# Fitting a helical minibinder to thiol peroxidase

This site on thiol peroxidase poses a problem of mixed chemistry. Leucine and phenylalanine side chains lie among aspartates, arginines and exposed loop backbone, so a binder must cover nonpolar surface while accommodating the polar groups beside it.

Target sequence: MAQTHFQGEETSTSGNLPEVGSQAPEFDLVGVDLSAVRSADLAGRRIILNIFPSVDTGVCATSVRQFNERAAALDNTTVVCVSQDLPFALARFCAAEGIENVTAASAFRSTFGKDFGVVLEGSPLAGLLARSVVVIDETGKVSYTQLVDEITTEPDYDSAIAALN

Starting binder, 83 residues: SEEEMKHALFLEVVRMFDELEARAKERLRYFIRAGNEERVGFVKWILRNIKAIREFLEDESKHTLSSLEKAKEYIELMMGELN

Modelled complex:
């Protein structure tokens, strides 16, 4: 269980993000085209998980646009933007924002939130995912994590990208 | 025919969607009166996703047996979350 904040008020998560150096949990998410987005299908690639409560908030939209822009220059890297939003809402968002370089995926029907320890508890965002970033290297090991201290603020994009080494 | 099966499924999904929307609005009013901020926030999130499902249902060019079956599954799951 970790602590973060929503509009300055402390809130907790269901657990902790995976430790740096550990094997990342497997995931099986649903993409905007309703097909699976599975960690097993991404084996051998570097992965950035951009995790957030919902695409319907301005900071979530900004984080997706920021990673989308940076992803264009990355080799052998897949950026997966993860929320509990249904694939229909993710598809609507991606079409409206012109998102082409990142994958948006729904965790709603999966165990992702529990496995990564990011399910929010005890606030108006309860049940949604805490704002966080996880970077996974080519061998499946976690190389970087960030639990963003205030959910309404942006993650550290440069540190996430630097961790791809 | 396949087109007749798609249309029948569409009508079923629309009925299920109407029930989900009505239930979500009722639950929102209930939780507001009860002062349950966590559930109010959650139901508001459901209602935002409902808007996207409505737009999908209104766009016939996106309808296949597969996409309508998926919409049905998500409507069932969201309805279960409103109990």
């Amino acid at each position: 269980m970790a602590q973060t904040h929503f509009q300055g008020e402390e809130t907790s998560t269901s657990g902790n993000l995976p430790e740096v150096g550990s094997q990342a949990p497997e995931f099986d998410l649903v993409g905007v085209d309703l097909s699976a987005v599975r960690s097993a299908d991404l084996a051998g690639r570097r992965i950035i998980l951009n995790i957030f409560p919902s695409v319907d908030t301005g900071v979530c939209a900004t984080s997706v646009r920021q990673f989308n822009e940076r992803a264009a220059a990355l080799d052998n890297t897949t950026v997966v933007c993860v929320s509990q939003d249904l694939p229909f809402a993710l598809a609507r968002f991606c079409a409206a924002e012109g998102i082409e370089n990142v994958t948006a995926a729904s965790a709603f029907r999966s165990t992702f939130g529990k496995d990564f320890g990011v399910v929010l508890e005890g606030s108006p965002l309860a049940g949604l995912l805490a704002r966080s970033v996880v970077v996974i290297d080519e061998t499946g090991k976690v190389s970087y994590t960030q639990l963003v201290d205030e959910i309404t603020t942006e993650p550290d994009y440069d540190s996430a990208i630097a961790a791809l080494n | 025919s396949e087109e007749e099966m798609k249309h029948a499924l569409f009508l079923e999904v629309v009925r299920m969607f109407d029930e989900l929307e009505a239930r979500a609005k009722e639950r929102l009013r209930y939780f507001i009166r009860a002062g349950n901020e966590e559930r109010v926030g959650f139901v508001k999130w459901i209602l935002r996703n409902i808007k996207a499902i409505r737009e999908f249902l209104e766009d016939e060019s996106k309808h296949t047996l597969s996409s309508l079956e998926k919409a049905k599954e998500y409507i069932e799951l969201m309805m279960g979350e409103l109990n």

All structures here, and all judgments of whether binding rises, falls or holds, are computed rather than measured.

The binder presents its second and third helices to the target's L86, F88 and F108, with salt bridges to the target's D56 and R92. Each design mutates the working design, the best so far, and is compared with it.

## 1. R48G, N49D and F56Q

Taken together, R48G, N49D and F56Q are a major predicted setback. No reliable pose emerges. In the starting binder, R48 pairs with target D56, N49 hydrogen-bonds to the backbone of target L86, and F56 rests on target F88. All three interactions are put at risk, so the blame cannot be apportioned.

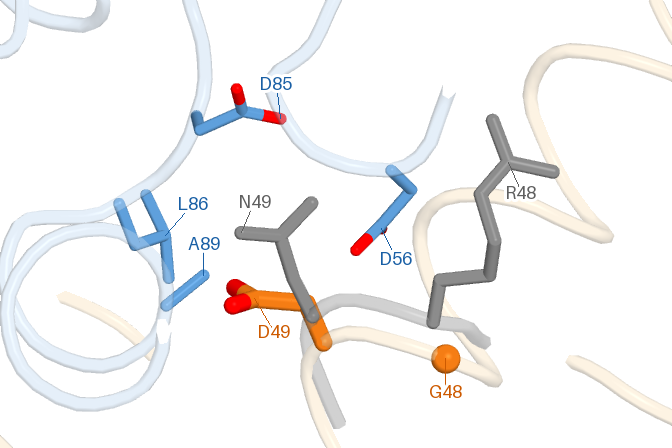
N49D and R48G, overlaid on the earlier pose near target D56, D85, L86 and A89, with old side chains gray, new ones orange and target residues blue. Throughout, dashed lines are the polar contacts of just the one model drawn; the text goes by what most predictions agree on, which may be fewer bonds.

## 2. W45F

Modeling suggests that with W45F the binder loses much of its affinity. On helix 2, W45 lies against target Q84, D85, F108 and L128 and hydrogen-bonds to D85. Phenylalanine, smaller and without a donor, gives up that bond and the F108 contact, and binder L77 also loses F108. Aromatic character alone appears insufficient.

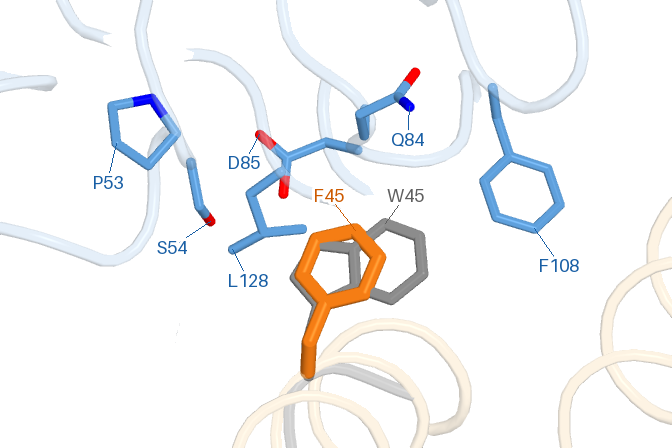
W45F among target Q84, D85, F108 and L128.

## 3. A52W, Y74M and E81K

The variant carrying A52W, Y74M and E81K likely binds far more loosely than the working design. Its placement is uncertain. Binder A52 sits against target F88 and A89, Y74 spans target L86, P87, F88 and F108, and E81 only grazes F108. Crowding at 52 or losing the ring at 74 could each be responsible.

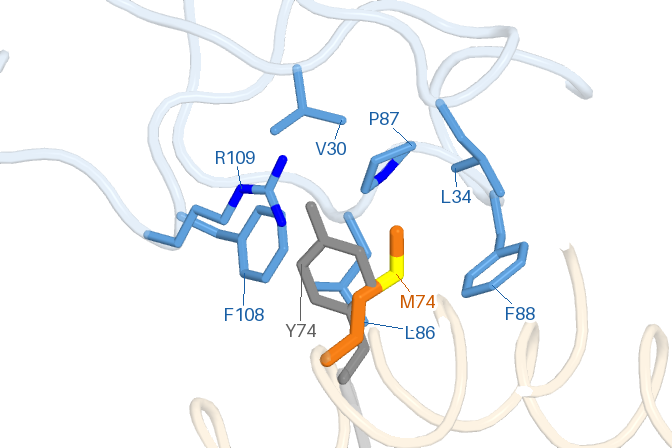
Y74M beside target L86, P87, F88 and F108.

## 4. K70M

K70M amounts to a predicted improvement. On helix 3, lysine touches target L34, whereas methionine reaches both L34 and R109. Binder E73 gains a salt bridge to R109 and Y74 packs against it, although E38 loses its hydrogen bond to the backbone of target G122. Removing a positive charge probably makes the arginine easier to approach. K70M enters the working design.

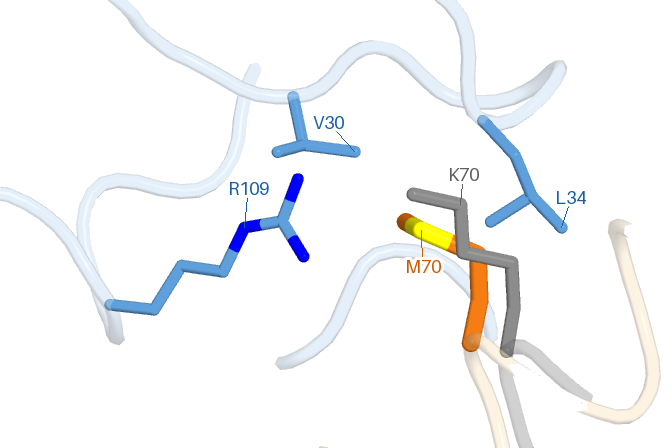
K70M near target V30, L34 and R109.

## 5. E38L, R48N and I53F

With E38L, R48N and I53F, modeled affinity falls sharply. On helix 2, L38 keeps target G122 and S123 but loses A126, and N48 trades the salt bridge with target D56 for a hydrogen bond. F53 touches target L86 and F88, as isoleucine does. No single change is isolated as the cause.

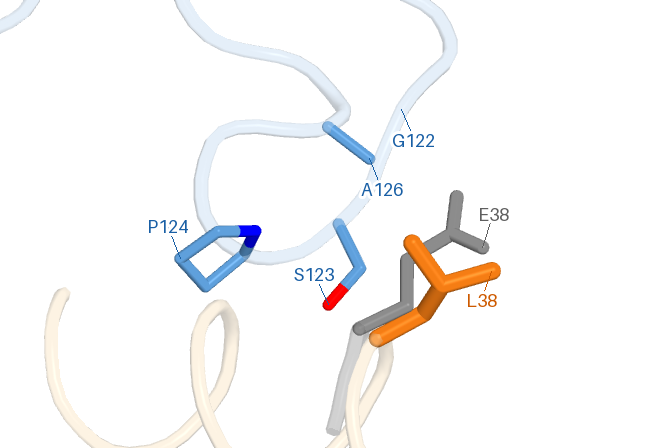
E38L beside target G122, S123, P124 and A126.

## 6. A52L, F56M and E73Q

Binding is likely far weaker with A52L, F56M and E73Q. The variant cannot be positioned with confidence. These mutations alter two helix 2 residues facing target F88 and neutralize the partner of target R109, so both shape and charge may contribute.

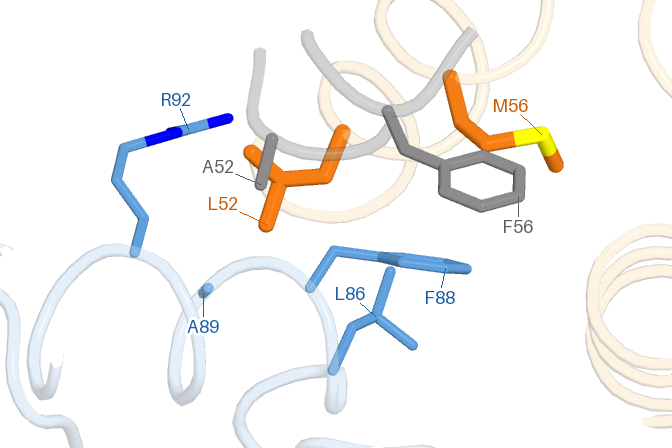
A52L and F56M near target F88, A89 and R92.

## 7. F56L

The predicted verdict on F56L is a large setback. Leucine still touches target F88, but binder I53 and Y74 lose that ring, and W45 stops packing on target D85. New contacts from binder N49 to D85 and M70 to F88 do not compensate. The phenylalanine may help seat F88 among its other partners.

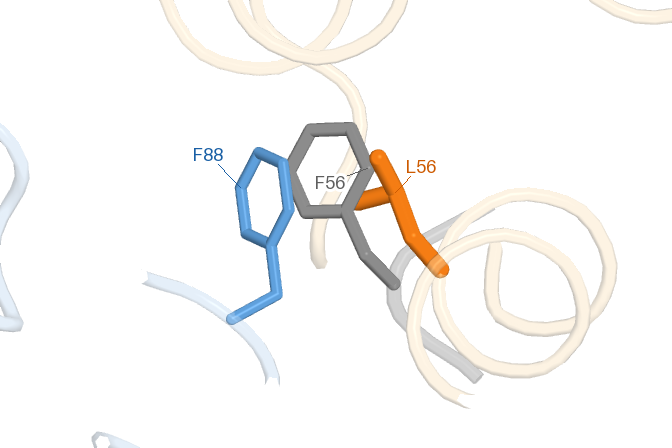
F56L beside target F88.

## 8. A52R

Modeling indicates that A52R costs the binder much of its affinity. No dependable pose remains. Alanine fits against target F88 and A89, where arginine probably lacks room and would bring positive charge near target R92. A size limit would also fit the results with tryptophan and leucine, though those came with other mutations.

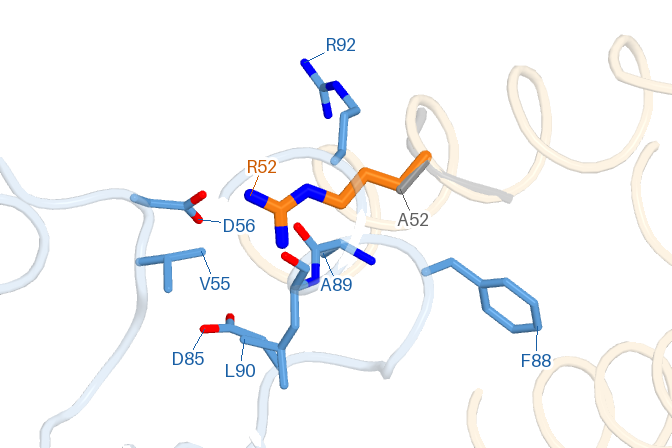
A52R overlaid on the earlier pose, near target F88, A89 and R92.

## 9. K51L, I53V and Y74H

Combining K51L, I53V and Y74H likely leaves the binder far looser. L51 removes a positive charge near target R92, but V53 no longer reaches target L86, and H74 loses target F88 and R109. Thinner packing plausibly outweighs any electrostatic relief.

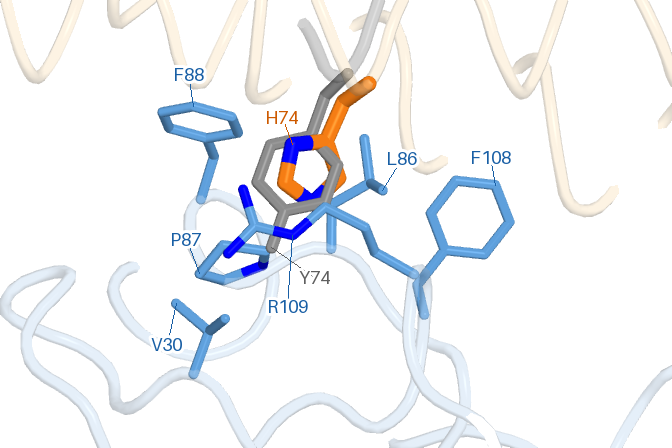
Y74H near target L86, P87, F88, F108 and R109.

## 10. G41I, A71V and M78L

G41I, A71V and M78L add up to a predicted setback. I41 packs against target P124, which glycine only brushes, and V71 keeps contact with target F88. However, L78 holds target F108 while losing L86, and binder E38 loses target A126. The added bulk may shift the helices, but the individual effects are unresolved.

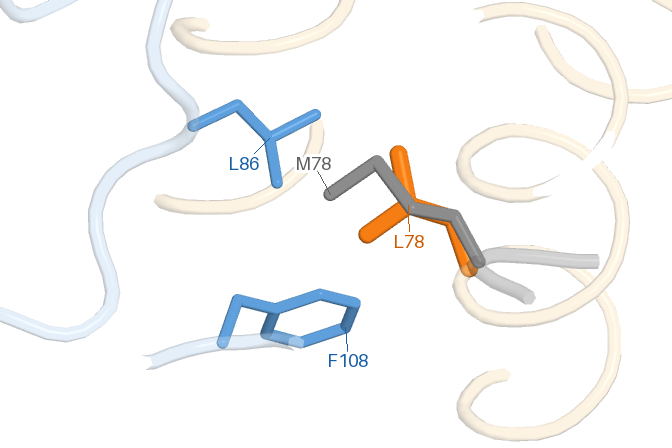
M78L beside target L86 and F108.

## 11. I53Y

Upon I53Y, the binder's computed affinity drops steeply. The model finds no convincing pose. Isoleucine lies against target L86 and F88, a nonpolar setting that may not tolerate a large ring bearing a hydroxyl. Phenylalanine retains a pose in design 5, hinting that the hydroxyl adds to the difficulty.

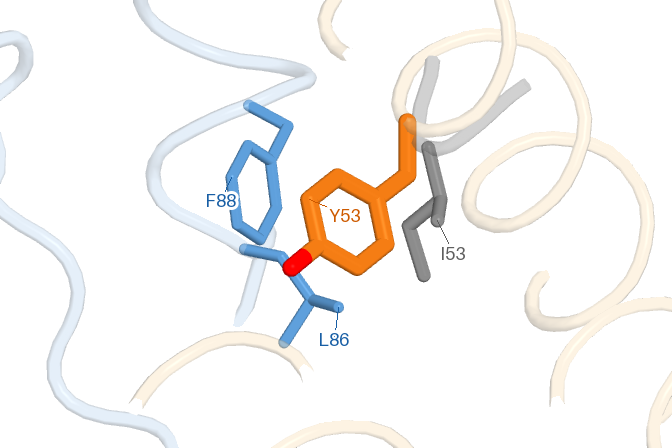
I53Y overlaid on the earlier pose, beside target L86 and F88.

## 12. R48Y, Y74F and M78L

The variant with R48Y, Y74F and M78L is likely a tighter binder than the working design. Y48 surrenders the salt bridge to target D56 but packs across V55, D56 and A89. F74 and L78 preserve their predecessors' contacts, while binder F42 gains target L128 and I53 loses target L86.

Broader packing at 48 is a plausible explanation, but no mutation is isolated, and M78L also appears in the weaker design 10. All three join K70M in the working design, which also regains the bond from binder E38 to target G122.

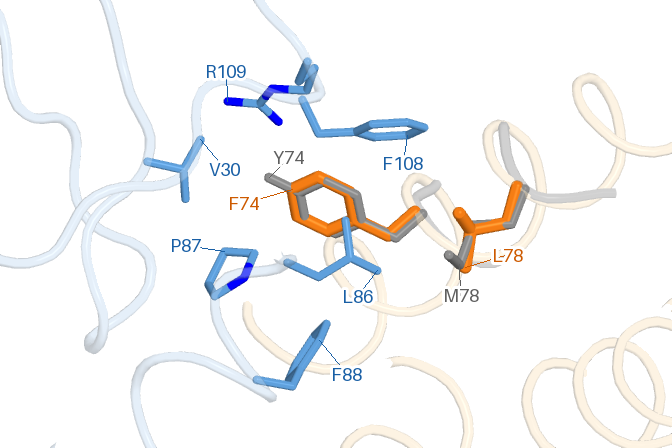
Y74F and M78L near target L86, P87, F88, F108 and R109.

## 13. E38N, I53V and L78N

As a set, E38N, I53V and L78N are a severe predicted setback. N38 keeps only target S123, losing the G122 hydrogen bond. V53 scarcely reaches target L86 and F88, and polar N78 makes no lasting contact where leucine covers target L86 and F108. Binder M70 gains target V30 and F108, but F42, W45 and Y48 each shed packing, suggesting widespread loosening.

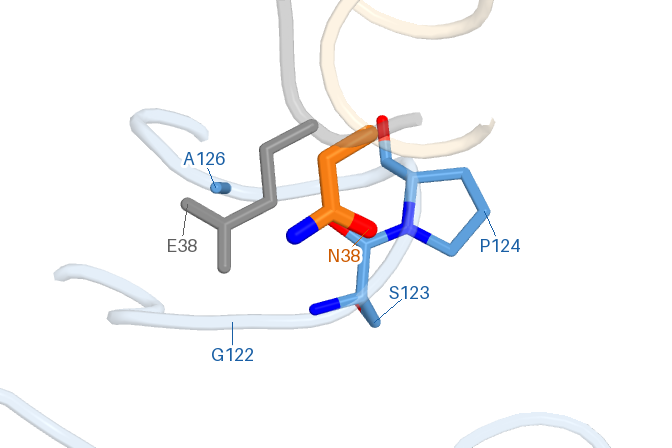
E38N beside target G122, S123, P124 and A126.

## 14. W45H

Modeling suggests that W45H lowers affinity. Histidine touches target D85 and L128 but loses Q84, F108 and the hydrogen bond to D85. Binder F42 also loses L128, while I53 regains target L86. As with phenylalanine, a single ring seems unable to match the reach and donor placement of tryptophan.

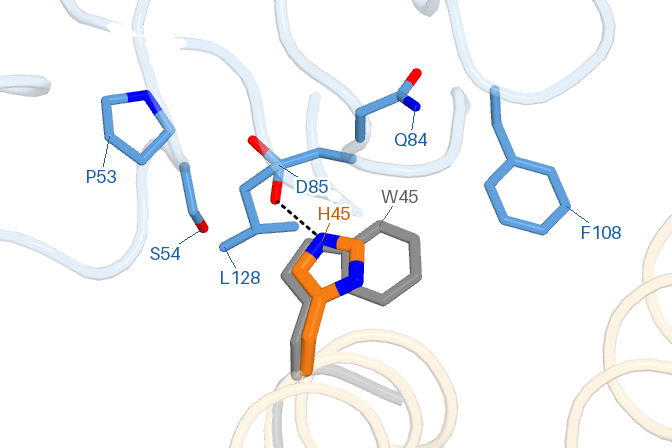
W45H among target Q84, D85, F108 and L128.

## 15. E73L

With E73L, binding is expected to be far looser. Leucine still packs against target R109 but cannot form the salt bridge, and binder F42 loses target L128. This position on helix 3 appears to need the charge as well as the contact.

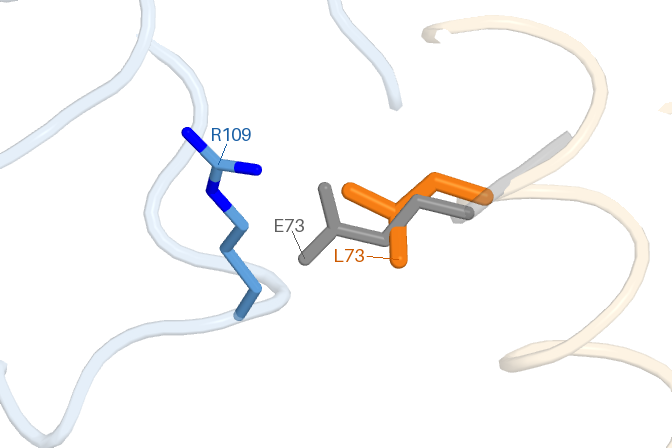
E73L beside target R109.

## What the target asks of a binder

The best design overall is design 12, carrying R48Y, K70M, Y74F and M78L. It has a confidently modeled interface and is predicted to bind far better than the starting binder.

Final sequence: SEEEMKHALFLEVVRMFDELEARAKERLRYFIRAGNEERVGFVKWILYNIKAIREFLEDESKHTLSSLEMAKEFIELLMGELN

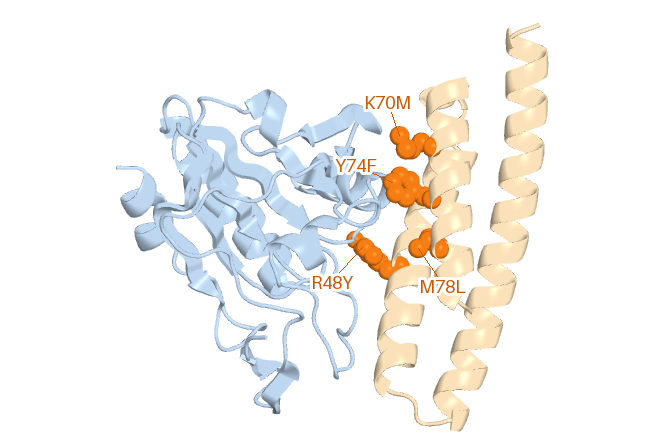
The final complex, with the target pale blue, the binder pale orange and the side chains that differ from the start as orange spheres.

The predictions favor close nonpolar packing around target L86, F88 and F108, supplied by binder I53, F56, F74, L77 and L78, with a small alanine at 52. They favor tryptophan at 45, which combines broad packing with a hydrogen bond to target D85. Beside target R109, they favor uncharged methionine at 70 and glutamate at 73.

Tyrosine at 48 is supported only in combination, as are F74 and L78. The best model also retains backbone hydrogen bonds from binder E38 and N49 and a salt bridge from binder E55 to target R92, none tested alone.

The predictions argue against large side chains at 52, tyrosine at 53, leucine at 56, smaller rings at 45 and loss of the negative charge at 73.